# Shaping a minibinder for an Aeromonas Mov34/MPN/PAD-1 family protein

The target is a Mov34/MPN/PAD-1 family protein from Aeromonas, or possibly one domain of it: MKCHDEFVTYTSAELRGMYIHIPKRIISLLSKYMQGGSMNEAGGMLFGSLRNNSLYILTATEPSHEDKFHRFSISMNKEKMQKRIDDMYYNHKQHYVGDWHTHPENKPSPSPQDLLTAKGFLSNQDALNYFAMIIVSCISFSESYIGLCDRSKEYIFHVQE

The starting binder has 81 residues: RRRREYPVRLVSPDGRRAAKFKLVIPDDDDSDAFAAAVDALDARLDAFGGGDDVRVEFDPDVNEAAARRLVRAVLLRRLRR

The site includes an exposed target strand, where the stretch from Phe72 to Met76 pairs with the binder's third strand. The binder's second helix lies alongside, reaching the target's acidic Glu41 and Asp99 and aromatic Tyr96 and Phe121. All structures and outcomes here come from computation, and none has been measured. Each variant is made from the best design so far, called the parent, and compared with it.

## 1. D53N+R69E

What happens when binder Asp53, grazing target Met76, Asn77 and Lys80, loses its charge, while Arg69, contacting target Ser111 and Gln113, turns acidic?

The variant ranks lower and is dropped. Binder Asn53 hydrogen-bonds to target Glu79, but Glu69 sits near target Asp114, where repulsion is a likely cost. Binder Arg80 also loses its salt bridge to target Asp86.

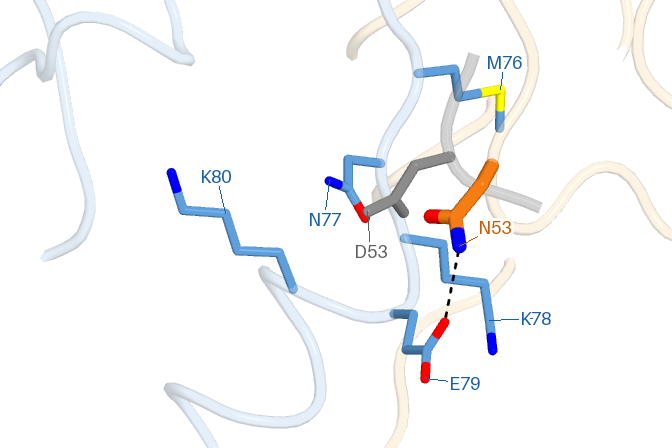
D53N beside target Met76, Asn77 and Glu79, with the old side chain gray, the new one orange and target residues blue. Dashes in these pictures mark polar contacts in a single prediction; only those that persist from model to model count as bonds in the text.

## 2. R68Y+V71M+L76R

In the binder's second helix, Arg68 rests on target Glu41 and Ile74, Val71 on target Ile74 and Met76, and Leu76 on target Tyr96, Thr117 and Phe121. How do tyrosine, methionine and arginine fare there?

Together they are predicted to be strongly deleterious, and the parent stays. No reliable complex emerges, so disturbed hydrophobic packing is only a guess.

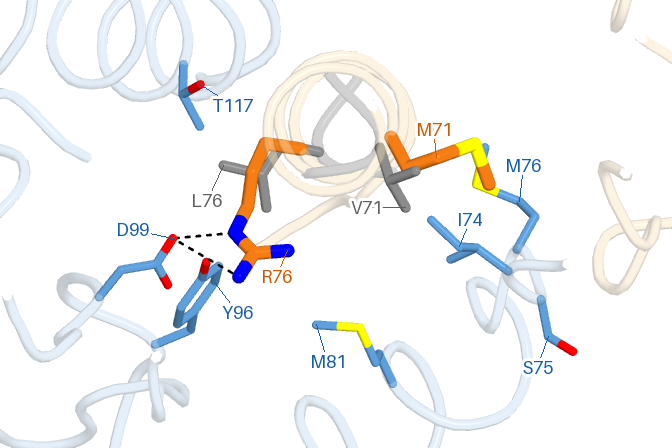
L76R and V71M with target Ile74, Met76, Tyr96 and Asp99.

## 3. V62E+R68E

Can glutamates stand in for binder Val62, a loop residue against target Phe72, and binder Arg68, against target Glu41 and Ile74?

This pair is expected to reduce affinity greatly and is discarded. Its placement is uncertain, though added negative charge near target Glu41 could be unfavorable.

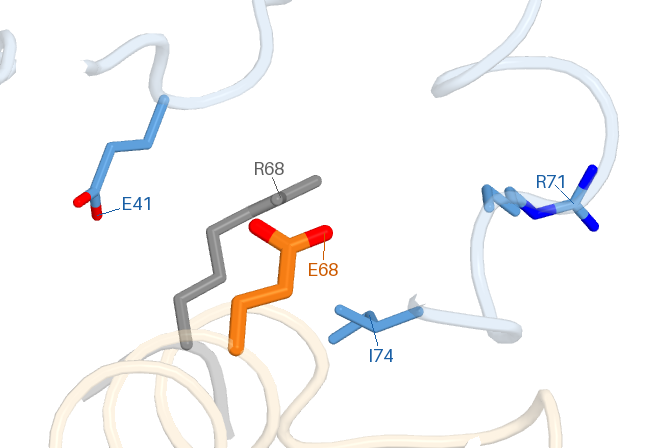
R68E with target Glu41, Arg71 and Ile74.

## 4. D53Q+V54M

On the binder's third strand, Asp53 brushes target Met76, and Val54 shares a backbone hydrogen bond with it. What do longer side chains do?

They rank far below the parent, which is retained. The model cannot place this variant confidently, leaving no contacts to explain the result.

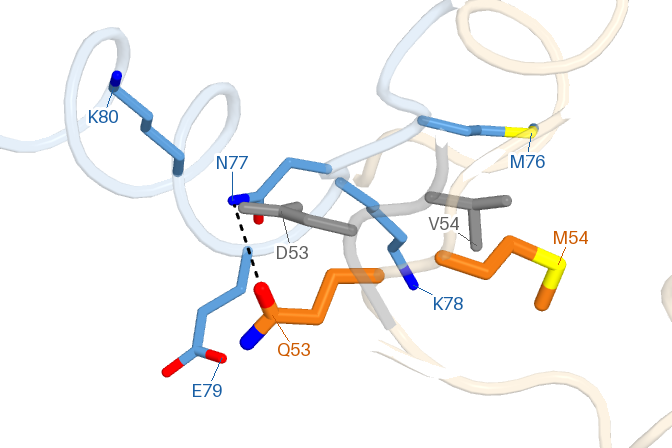
D53Q and V54M along target Met76 through Lys80.

## 5. A18E+E57Q

What if binder Ala18, on the second strand without steady target contact, gains a negative charge, while Glu57, on the third strand against target Ser73, loses one?

The combination is expected to enhance affinity and becomes the parent. Binder Glu18 makes no steady contact, Gln57 still meets target Ser73, and Arg55 gains a hydrogen bond to that serine's backbone. The binder's Val62 packing and Arg80 salt bridge lapse. A better-seated strand may help, but neither replacement is tested alone.

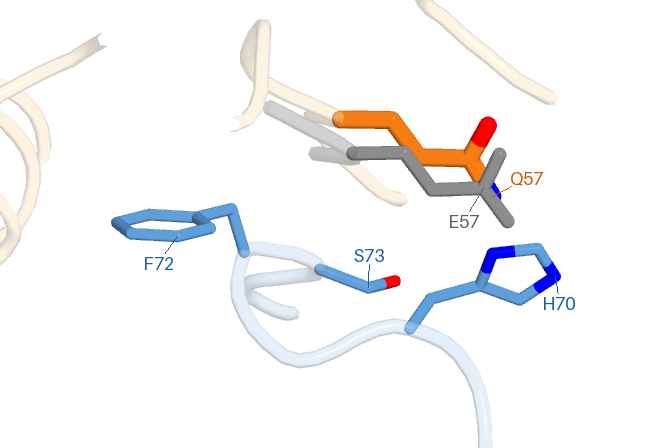
E57Q with target His70, Phe72 and Ser73.

## 6. R68E+R69Q

In this parent, binder Arg68 only skims target Asp67, Arg71 and Ile74, and Arg69 lies loosely by target Gln113 and Asp114. Does their charge matter?

Replacing them is predicted to be highly deleterious, so both stay. Binder Glu68 meets target Phe69 and Gln69 meets target Gln113, while Arg55 loses its hydrogen bonds to target Ser73. Positive charge probably suits this acidic neighborhood even without close contact.

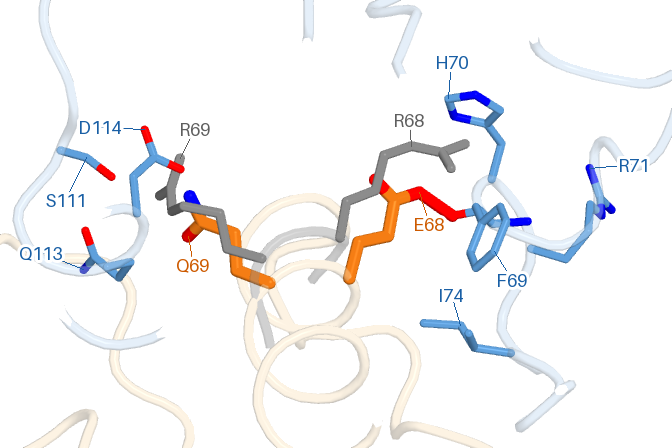
R68E and R69Q with target Phe69, Arg71, Gln113 and Asp114.

## 7. D53H+R77L

Binder Asp53 now pairs with the backbone of target Met76, while helical Arg77 grazes target Asn124. How do histidine and leucine compare?

The variant ranks lower and is set aside. Binder His53 contacts target Ser75 and Asn77, and Leu77 reaches target Gly120 and Asn124. These gains may be outweighed as binder Val74 leaves target Met76 and Arg55 loses its bond to the target Ser73 backbone.

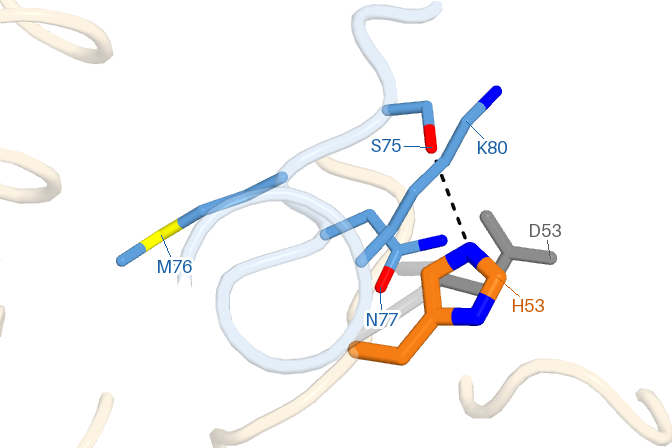
D53H with target Ser75, Met76 and Asn77.

## 8. R55D+P60I+R78N

What follows from replacing three binder residues: Arg55, hydrogen-bonded to target Ser73, Pro60, in a loop near target Phe72, and helical Arg78, against target Lys78?

A large drop in affinity is expected, and the parent stands. Binder Asp55 bonds to target Ser75 instead, while Ile60 and Asn78 make only glancing contacts. Losing arginine's reach along the strand plausibly contributes.

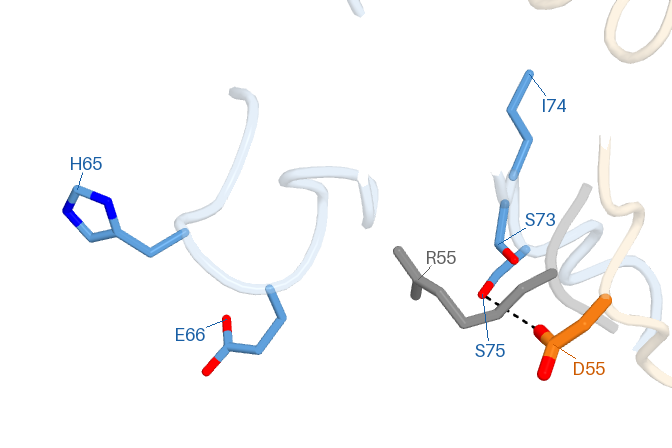
R55D with target Glu66, Ser73 and Ser75.

## 9. R72G+R80M

Binder Arg72 forms a salt bridge with target Asp99 and a hydrogen bond with target Tyr96, while Arg80, in the tail, contacts target Gln82. Can glycine and methionine take over?

They rank far lower and are not kept. No dependable bound arrangement is found. Glycine cannot form the salt bridge and tends to loosen helices, either of which could matter.

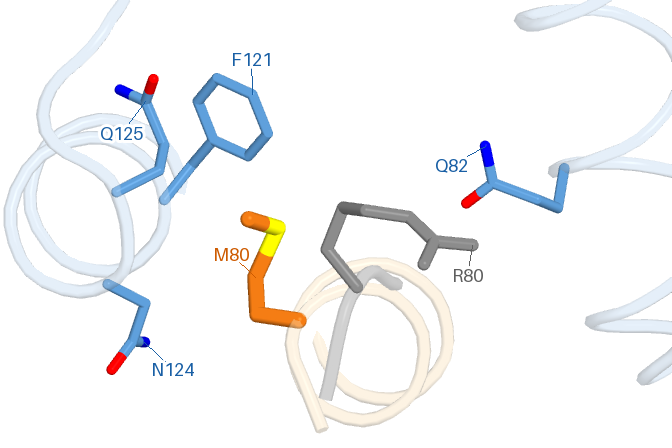
R80M with target Gln82, Phe121, Asn124 and Gln125.

## 10. V62L+E64F+R68Y

Binder Val62 now lacks steady contact, and helical Glu64 and Arg68 only brush the area around target Arg71. What does a more hydrophobic trio bring?

The change is predicted to be deleterious and is left behind. Binder Phe64 packs against target Arg71 and Ile74, but Leu62 and Tyr68 engage little or nothing. Binder Arg69 gains a salt bridge to target Asp114, perhaps too little to offset Arg55 losing its bonds to target Ser73.

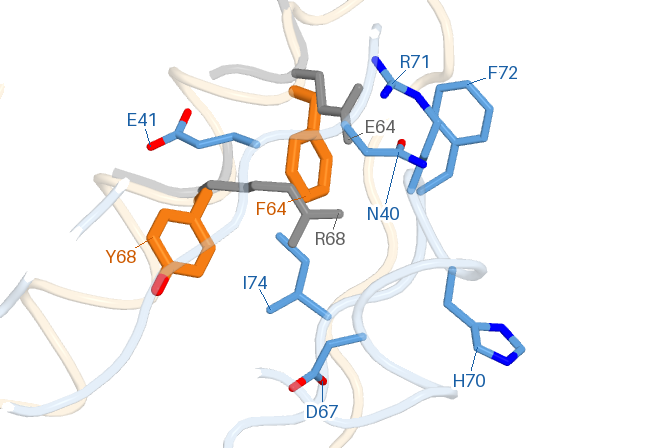
E64F and R68Y with target Glu41, Arg71 and Ile74.

## 11. V71L+L79A

How does the interface respond to enlarging binder Val71, against target Ile74 and Met76, and shrinking tail residue Leu79, against target Met81, Gln82 and Ile85?

Predicted affinity falls sharply, so the parent remains. The binder's position is unresolved, although crowding in one spot and lost packing in the other are both plausible.

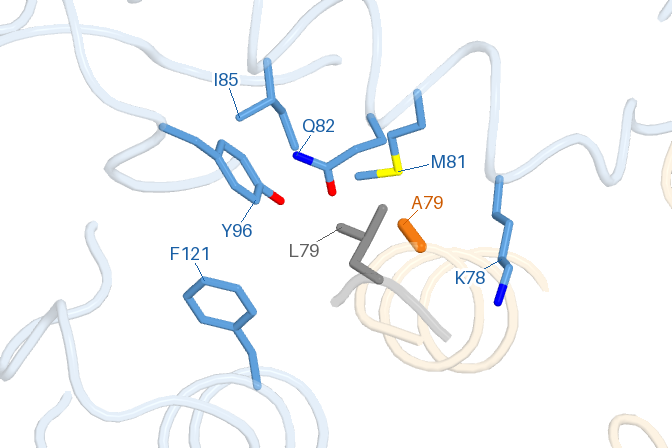
L79A with target Met81, Gln82 and Ile85.

## 12. G49D+V62A+A67M

Binder loop residues Gly49 and Val62 have no steady target contact, and helical Ala67 just reaches target Ile74. Does replacing them make a difference?

The variant ranks higher, and all three replacements carry forward. Binder Asp49 and Ala62 still lack steady contact, and Met67 only grazes target Ile74. Binder Arg72 gains a salt bridge to target Glu41 but loses its bond to target Tyr96, and some strand contacts lapse. These shifts do not clearly explain the gain.

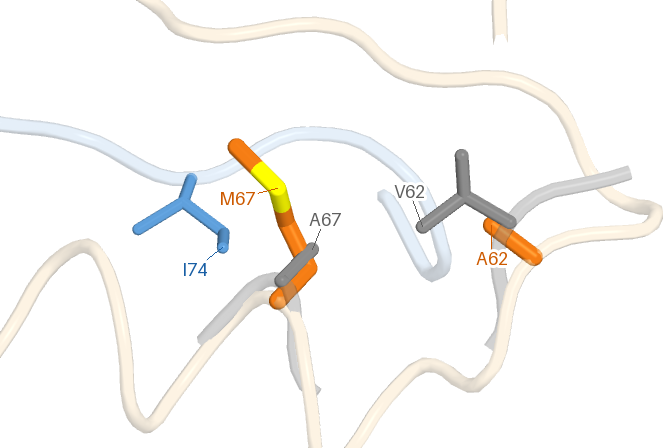
A67M and V62A with target Ile74.

## 13. E64A+L75F

Binder Glu64 now forms a salt bridge with target Arg71, while helical Leu75 nestles among target Met76, Lys78 and Met81. What comes of trimming the first and enlarging the second?

The pair is predicted to be strongly deleterious and is rejected. Binder Ala64 only skims target Phe72, and Phe75 keeps both methionine contacts but loses the lysine. Binder Arg72, Val74 and Leu79 also lose contacts, suggesting that the ring shifts the helix.

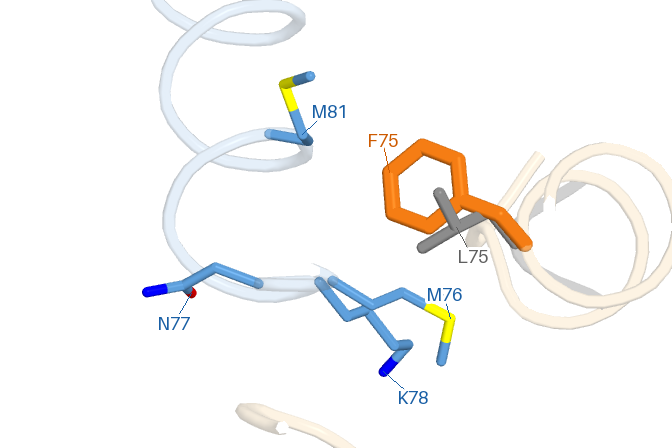
L75F with target Met76, Lys78 and Met81.

## 14. D30G+R68L+A73F

Binder Asp30, in a loop, grazes target Gln113, Arg68 leans on target Glu41 and Ile74, and helical Ala73 faces target Thr117. Do glycine, leucine and phenylalanine fit?

The variant ranks far lower and goes no further. It has no trustworthy bound position. A bulky ring may crowd target Thr117, but the two lost charges could also contribute.

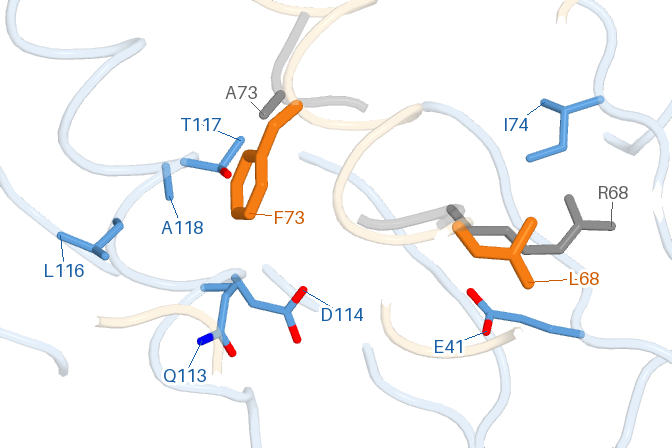
R68L and A73F, laid onto the parent's pose, with target Glu41, Ile74 and Thr117.

## 15. E64A+L76H

What if binder Glu64, bridged to target Arg71, again becomes alanine, while Leu76, against target Tyr96, Thr117 and Phe121, becomes histidine?

This pairing is predicted to be beneficial and becomes the parent. Binder Ala64 has no steady contact. Binder His76 hydrogen-bonds to target Tyr96 and Asp99 and packs against target Thr117, Phe121 and Phe131. A compact polar ring seems suited to this partly aromatic, partly polar pocket. Since variant 13 shares E64A, the gap between them comes from choosing L76H over L75F.

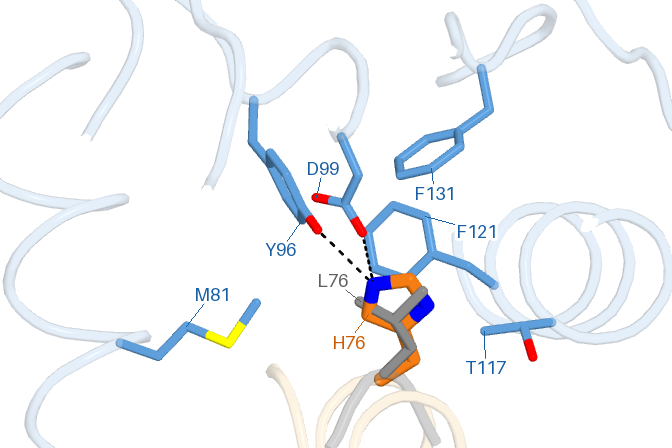
L76H with target Tyr96, Asp99, Phe121 and Phe131.

## 16. R55K+A73P

Binder Arg55 now forms salt bridges with target Glu66 and Asp67 and hydrogen bonds with target Ser73 and Ser75, while Ala73 brushes target Thr117. Are lysine and proline suitable substitutes?

They are expected to reduce affinity substantially, and neither is adopted. Binder Lys55 retains none of those bonds. Binder Pro73 meets target Leu116, but the binder's Asp28, Asp29 and Ser31 lose contacts. Lysine's smaller bonding capacity and a proline-distorted helix are both likely costs.

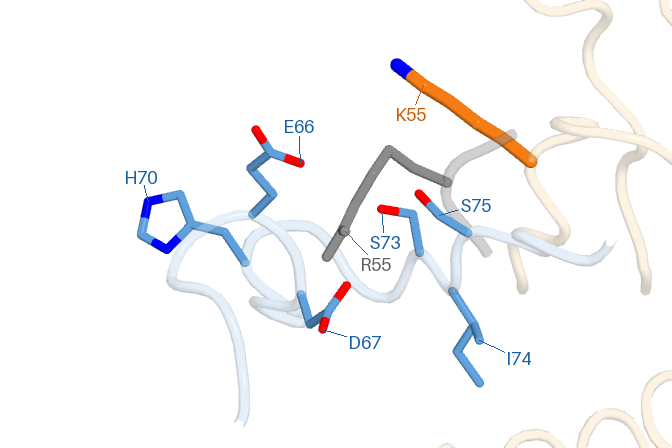
R55K with target Glu66, Asp67, Ser73 and Ser75.

## 17. Q57Y+R80Y

How do tyrosines serve in place of binder Gln57, lightly touching target Phe72 and Ser73, and Arg80, which contacts target Gln82 and Gln125 and bridges to target Asp86?

The variant ranks far below the parent and is dropped. Binder Tyr57 rests on target Ser73, and Tyr80 trades the salt bridge for packing against target Phe121 and Gln125. That trade may hurt, though variant 5 ranks higher despite losing the same bridge, so the explanation is incomplete.

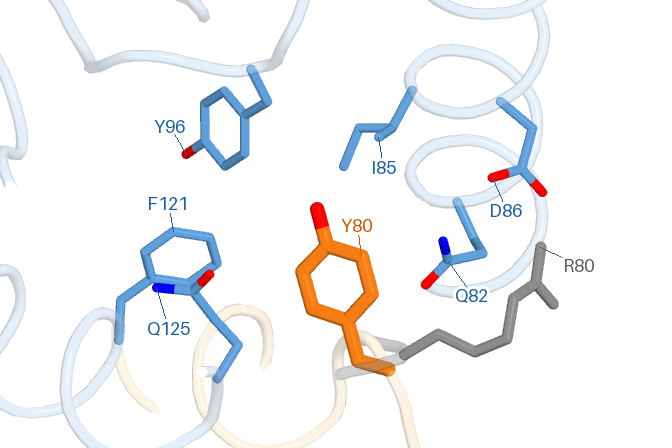
R80Y with target Gln82, Asp86, Phe121 and Gln125.

## The resulting design and what the target wants

The best design is variant 15, which carries A18E+G49D+E57Q+V62A+E64A+A67M+L76H and ranks far higher than the start, with a confidently predicted interface.

Its sequence is: RRRREYPVRLVSPDGRREAKFKLVIPDDDDSDAFAAAVDALDARLDAFDGGDDVRVQFDPDANAAAMRRLVRAVLHRRLRR

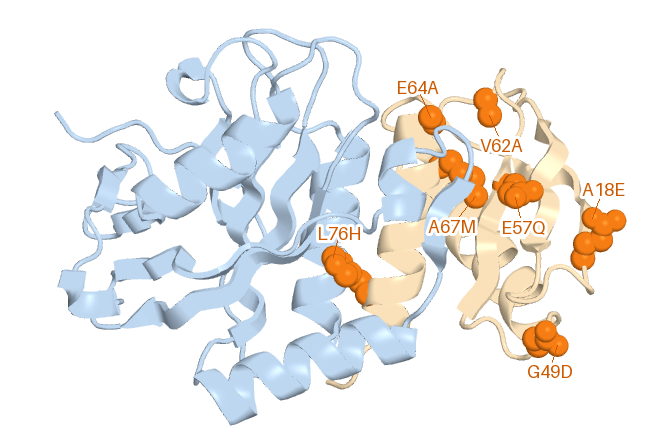
The final complex, with the target pale blue, the binder pale orange and side chains that differ from the start as orange spheres.

The predictions favor a binder strand, residues 53 to 58, paired with the backbone of target Phe72, Ile74 and Met76. On it, binder Arg55 supplies a branched positive group for the target's acids and serines, and Phe58 adds aromatic packing.

Along the binder's helix and tail, they favor arginines at 68, 69 and 72 toward target Glu41, Asp99 and Asp114, and at 80 toward target Asp86. Aliphatic binder residues Val71, Leu75 and Leu79 cover the hydrophobic surface, while His76 offers both packing and hydrogen bonds beside target Tyr96 and Asp99.

They disfavor acids at binder positions 55, 68 and 69, added bulk at 54, 71 and 75, phenylalanine or proline at 73, and shortened side chains at 72 and 79. Every variant combines replacements, so these preferences remain inferences about individual positions.